The target was a bacterial NIPSNAP protein, with the sequence: MGLRTLFLMGLYFFGYAAALGQRPVYQLRIYKLHAGNEQHFHKRFSEQCMPIMRRYGFDIVFTSESGEAGHKDFVYLLRWKDRDTQNAAWKRFLADPEWVEIKRVTAARWGDLVDEVQDRSLDLLPYTPKPSQVP

The starting binder was a nanobody, numbered sequentially along its chain: QVQLQESGGGSVQAGGSLRLSCVASGSISTILAMDWYRQAPGKQRELVAGISSSGDANYGDFVKGRFTISRDNAKNTVYLQMDSLKPEDTAVYYCAAIIKDKKGQTDFYWGHGTQVTVSS

Folding the sequences together gives this model.
Amino acid sequence: MGLRTLFLMGLYFFGYAAALGQRPVYQLRIYKLHAGNEQHFHKRFSEQCMPIMRRYGFDIVFTSESGEAGHKDFVYLLRWKDRDTQNAAWKRFLADPEWVEIKRVTAARWGDLVDEVQDRSLDLLPYTPKPSQVP
Amino acid sequence: QVQLQESGGGSVQAGGSLRLSCVASGSISTILAMDWYRQAPGKQRELVAGISSSGDANYGDFVKGRFTISRDNAKNTVYLQMDSLKPEDTAVYYCAAIIKDKKGQTDFYWGHGTQVTVSS
Repeated sequence: MGLRTLFLMGLYFFGYAAALGQRPVYQLRIYKLHAGNEQHFHKRFSEQCMPIMRRYGFDIVFTSESGEAGHKDFVYLLRWKDRDTQNAAWKRFLADPEWVEIKRVTAARWGDLVDEVQDRSLDLLPYTPKPSQVP
Repeated sequence: QVQLQESGGGSVQAGGSLRLSCVASGSISTILAMDWYRQAPGKQRELVAGISSSGDANYGDFVKGRFTISRDNAKNTVYLQMDSLKPEDTAVYYCAAIIKDKKGQTDFYWGHGTQVTVSS
């Protein structure tokens, strides 16, 4: 049956050929962590930030850390079906009173957890490998 | 220019039900999301429920299962069906919306709030 293979290949070809520079939207976030506050950041992000983000439909593809002691970056990738969805979700998340209060309380106790944020839009390239198929 | 108007609040005994409505009007191209928040006296305003333009609903952890959000895109209206109400649900309920206006600008808008009182 070629329908399953044709469907996957069709989506792959149609998506890349027809939608270069379009959907889906990928958003790379790079946080320079404040030296000495890395564990406080990770605890807040994993235990409080991520659950609230999920309320607003954030699709976190991966989370990661890079760099050396005292110079850590937290790097994560978001996937959105389109820019309107991205824009609405961010506005809702940032306005969430629980999240606003969490940031205020953690800043009062530990100071800044993040020194700098970089935000980059990414377009998937047509030669991007297929996702791993794990049973 | 964009306005949100809540309705449907009032008083009810514990175990009862209420249905809140919020209508958006004005210079609207697209309503990207509509949400309900609540604020009890002396408490922080908190998310109750939200719904995206595609109909995906989300709920605050504490109200899941008792409340249901829905929207009518043709009427620019969001509803909150509140069942099995408890005295702890007493609060002012605010509608909020993320709206793209006809100039393409996307902003966050608040309603004026409607009182819900649940007596024991």

Every structure and binding outcome described here was predicted by computation, and none was measured.

The first design combined D35E in the binder's CDR1 with I98Q in CDR3, and its predicted interface was far less stable than the starting one. D35 had formed a salt bridge with target R92, while I98 had rested against target A88, K91 and R92. The variant could not be placed reliably on the target. Glutamate may have carried the charge too far out, or glutamine may have been too polar for that helix surface, but the two effects could not be separated.

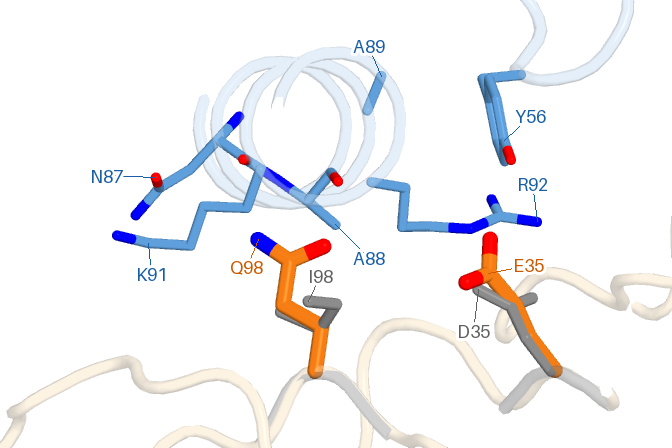
D35E and I98Q are overlaid on the earlier pose near target A88, K91 and R92, with old side chains gray, new ones orange and target residues blue. Each close-up shows one of several predicted models, with close polar atoms joined by dashes; the description keeps to bonds found in a majority of the models.

For F108M in CDR3, the computed result was a gain in binding over the starting design. Both side chains lay against target A95, and the hydrogen bond from binder Y37 to target Y56 disappeared. Flexible methionine may have fitted the helix better than a rigid ring, although the contacts alone did not explain the gain. This design became the incumbent.

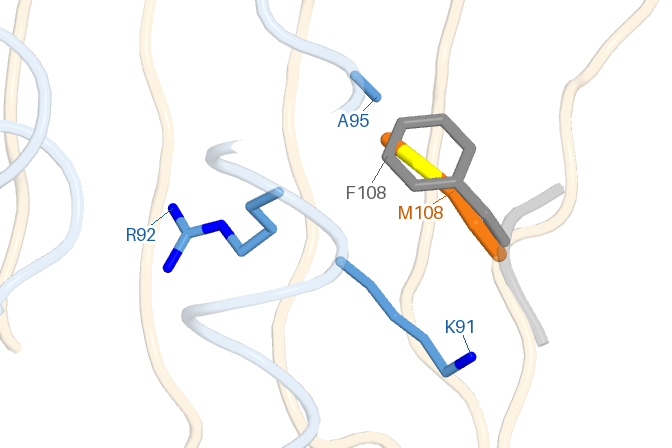
F108M is shown beside target K91, R92 and A95.

D56E in CDR2 with K100L in CDR3 amounted to a downgrade in predicted binding. Neither acid at binder position 56 held a consistent contact. K100, however, had formed a salt bridge with target D84, and uncharged leucine found no lasting partner, which made that substitution the likelier cause.

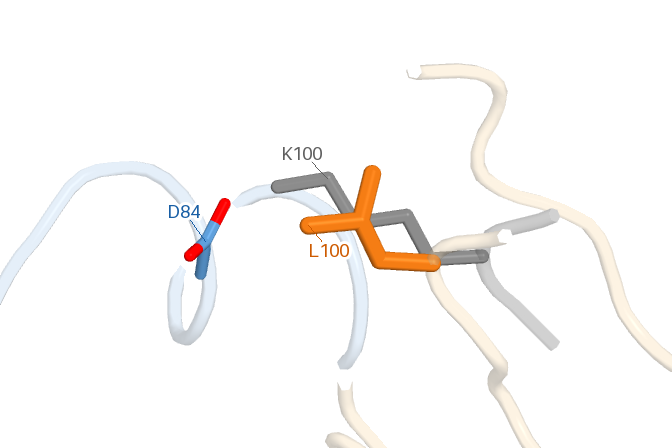
K100L is shown with target D84.

Modelled binding with T106Q in CDR3 worsened. Threonine had leaned on target K91 and hydrogen-bonded to it through the backbone. Glutamine only grazed target R29, W90 and L94 in a shifted pose, and binder N58 lost its hydrogen bond to target R92. The longer side chain perhaps did not fit the original arrangement.

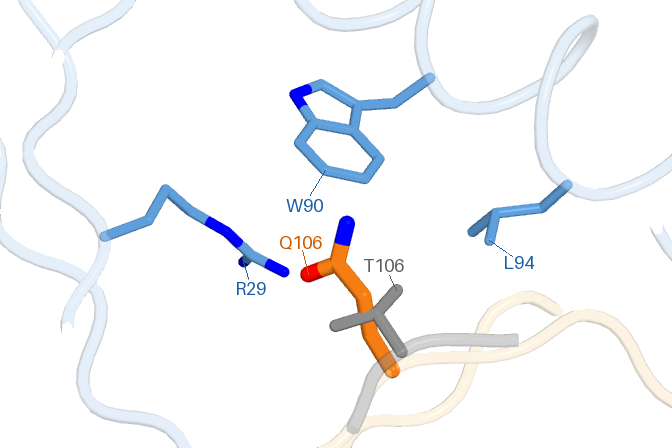
T106Q is shown near target R29, W90 and L94, with the old binder overlaid on the new pose.

Together, D35W and K100N sharply reduced predicted binding. The incumbent's salt bridges at these positions, to target R92 and D84 respectively, required charges that neither replacement carried, and no dependable pose emerged. The bulk of tryptophan may have added to the difficulty.

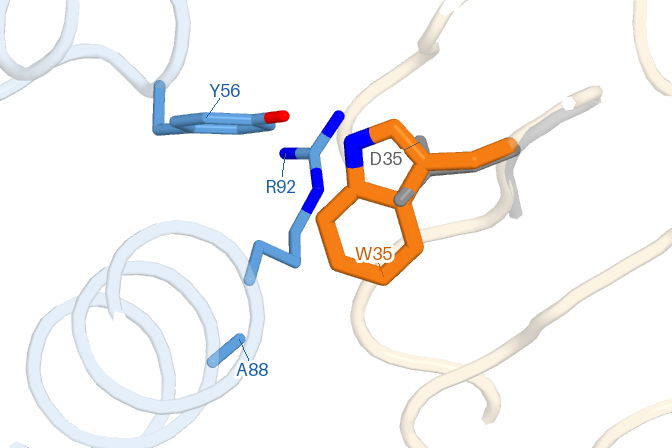
D35W is overlaid on the earlier pose near target Y56, A88 and R92.

After D35S and T106G, the interface was predicted to be much less stable, and the binder's placement became uncertain. Serine is small, so crowding was an unlikely explanation, but it could not replace the charge facing target R92. Glycine also removed the side chain beside target K91 and may have loosened CDR3.

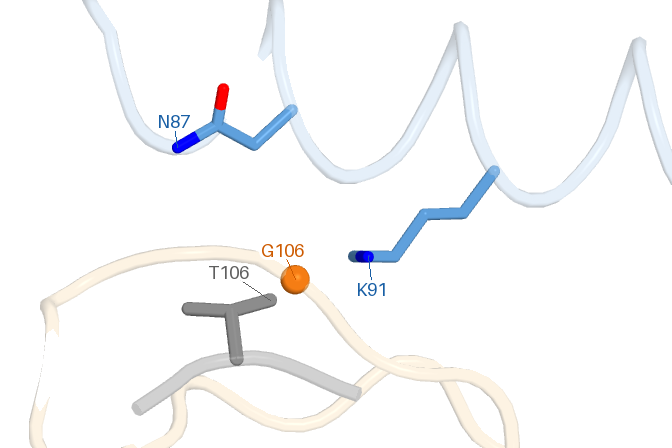
T106G is overlaid on the earlier pose beside target N87 and K91.

For D107E in CDR3, computed binding was roughly on a par with the incumbent. Both acids only brushed target K91, so an extra methylene at this peripheral position apparently mattered little. The substitution was not carried forward.

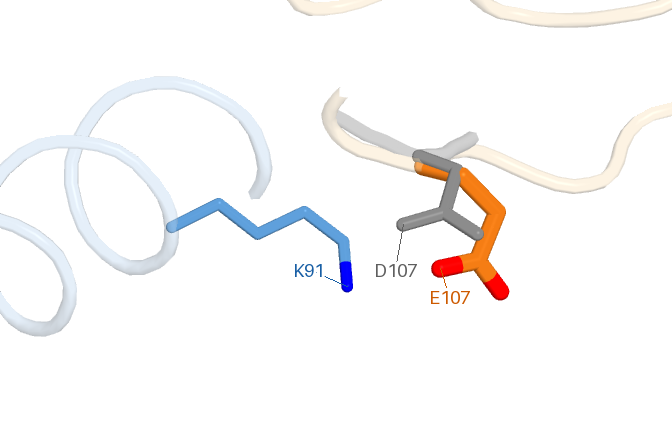
D107E is shown next to target K91.

Pairing D35S with M108R was a large downgrade to expected binding. The salt bridge to target R92 was again given up, and the prediction settled on no trustworthy pose. Where methionine had touched target A95, arginine would also bring a positive charge near target K91 and R92. Repulsion was plausible, though its share of the loss was unknown.

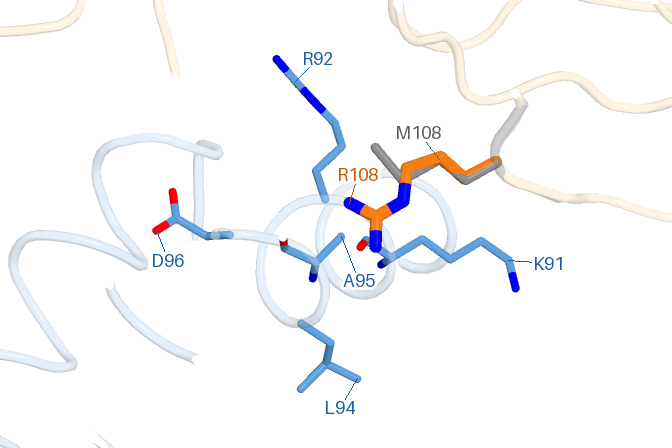
M108R is overlaid on the earlier pose near target K91, R92, A95 and D96.

With K100L alone, predicted binding worsened. The salt bridge to target D84 vanished, and leucine made no persistent contact. Binder D35 gained packing against target R92, and binder Y37 and S54 gained hydrogen bonds to target Y56 and K81, yet these did not compensate. K100L was thus unfavorable even without D56E, probably because it broke the charge pair.

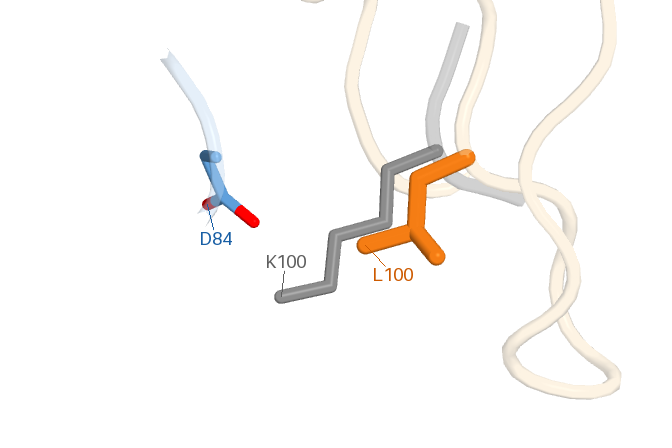
The single substitution K100L is shown with target D84.

In this binder, N58T in CDR2 together with I98M greatly reduced modelled binding. Position 58 traded its hydrogen bond to target R92 for packing against target R55 and a hydrogen bond to that residue's backbone. M98 kept isoleucine's neighbors, target A88, K91 and R92. Elsewhere, binder T106 stopped packing against target K91, binder M108 moved from target A95 to R92, and binder Y37 regained its bond to target Y56. Disturbed CDR3 packing may have been responsible, but neither substitution was tested alone.

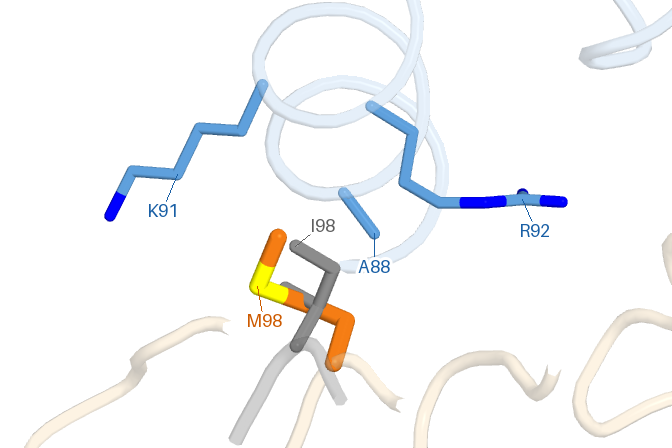
I98M is shown against target A88, K91 and R92.

With L32M and D35N, both in CDR1, the computed interface was far less stable. L32 had lain against target D84 and A88, whereas the variant had no reliable pose from which to read contacts. Asparagine is nearly the shape of aspartate but neutral, which suggested that target R92 needed a charged partner, although L32M could have contributed.

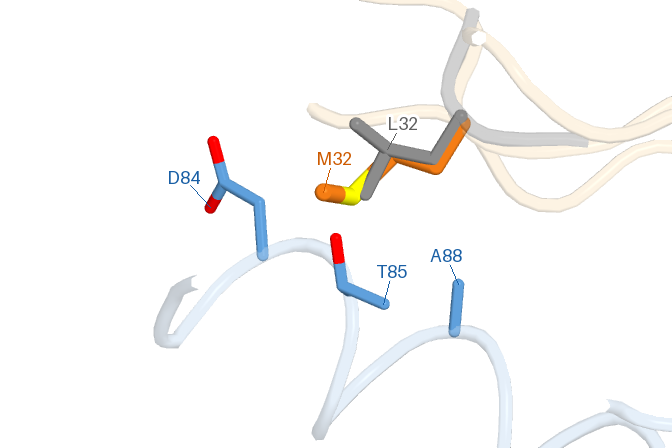
L32M is overlaid on the earlier pose near target D84, T85 and A88.

For S52T with N58V, both in CDR2, the result was a predicted gain in binding over the incumbent. S52 had lacked a regular partner, while threonine lightly touched target D84, T85 and A88. Valine gave up the hydrogen bond to target R92 for glancing contacts with target R55, Y56, G57 and R92.

Around them, binder D56 gained a salt bridge to target K81, and binder D35 added packing against target R92. Binder Q44 exchanged its hydrogen bond to the backbone of target P97 for contact with target E98, while binder A33 and Y37 lost their packing against target R92 and P97. The two beta-branched residues may have helped indirectly by reseating the binder, and neither could be credited alone. Both joined F108M in the new incumbent.

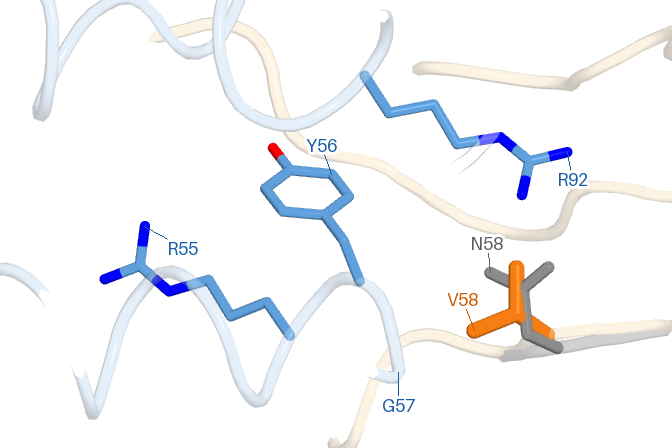
N58V is shown near target R55, Y56, G57 and R92, with the old binder overlaid on the new pose.

A33Y in CDR1 with V58S was a severe downgrade to modelled binding. Alanine had sat just within reach of target A88 and R92, where a tyrosine ring may have had no room. Serine removed the small nonpolar surface that valine had offered to target R55, Y56 and G57. With no credible pose for the variant, both explanations remained tentative.

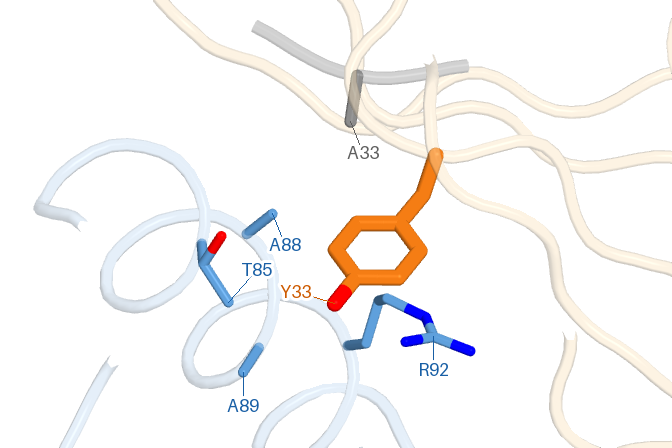
A33Y is shown with target T85, A88, A89 and R92.

Predicted binding with D35G worsened drastically. Aspartate had both packed against target R92 and formed a salt bridge with it, and without that side chain the binder could no longer be positioned with confidence. This design isolated position 35, supporting the inference that losing D35 had also hurt the earlier paired designs.

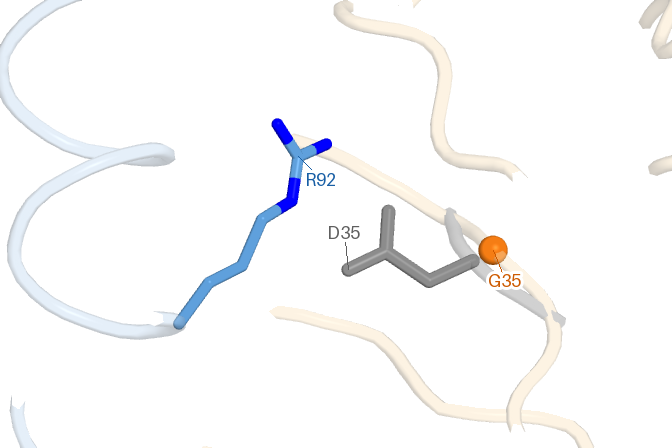
D35G is overlaid on the earlier pose opposite target R92.

L32N in CDR1 with S53Y in CDR2 did not appreciably alter computed binding. In the incumbent, L32 only skimmed target D84 and N87, whereas asparagine sat against D84 and hydrogen-bonded to its backbone. Position 53 stayed in marginal contact with target D84, and binder Q44 lost its packing against target E98. These changes may have cancelled out, and the incumbent was retained.

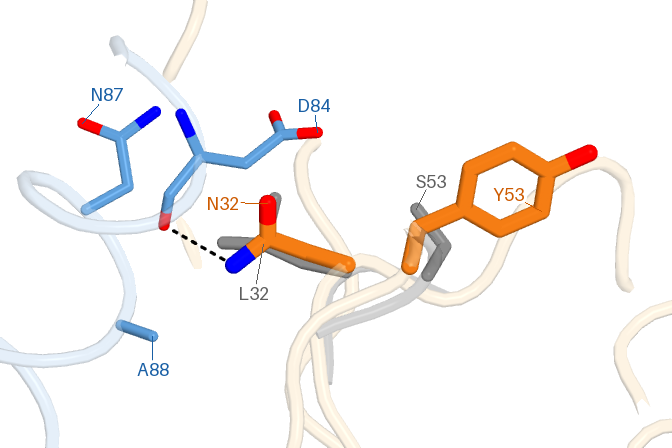
L32N and S53Y are shown near target D84, N87 and A88.

The best design overall carried S52T, N58V and F108M. It was predicted to bind far better than the starting nanobody, with moderate confidence in its modelled interface.

Its sequence was: QVQLQESGGGSVQAGGSLRLSCVASGSISTILAMDWYRQAPGKQRELVAGITSSGDAVYGDFVKGRFTISRDNAKNTVYLQMDSLKPEDTAVYYCAAIIKDKKGQTDMYWGHGTQVTVSS

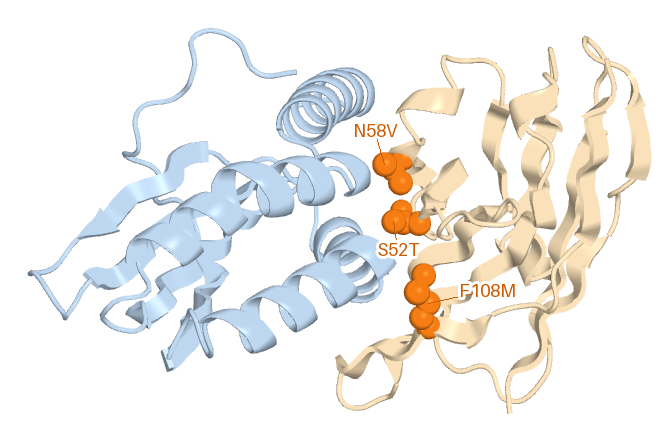
The whole complex is shown with the target pale blue, the binder pale orange and the side chains from S52T, N58V and F108M as orange spheres.

Above all, the predictions favored aspartate at binder position 35, opposite target R92. Every design that replaced it fared far worse, including one that kept the charge with glutamate. They also favored complementary charges elsewhere: K100, which had paired with target D84, was costly to replace, and D56 paired with target K81 and hydrogen-bonded to target T85 in the best design. Along the target helix, the preferred binder offered nonpolar I98 to A88 and K91, flexible M108 to K91, and a backbone hydrogen bond from compact T106 to K91. Framework residues extended the interface, with L47 against target Y56 and Q44 against target P97 and E98.

In CDR2, the predictions favored the small beta-branched pair T52 and V58, while binder positions 32, 53 and 107 tolerated some change without benefit. They argued against removing the charges at 35 and 100 or lengthening 106 to glutamine. Less certainly, since these came only in pairs, they also argued against replacing I98, placing a bulky ring at 33 or adding a positive charge at 108.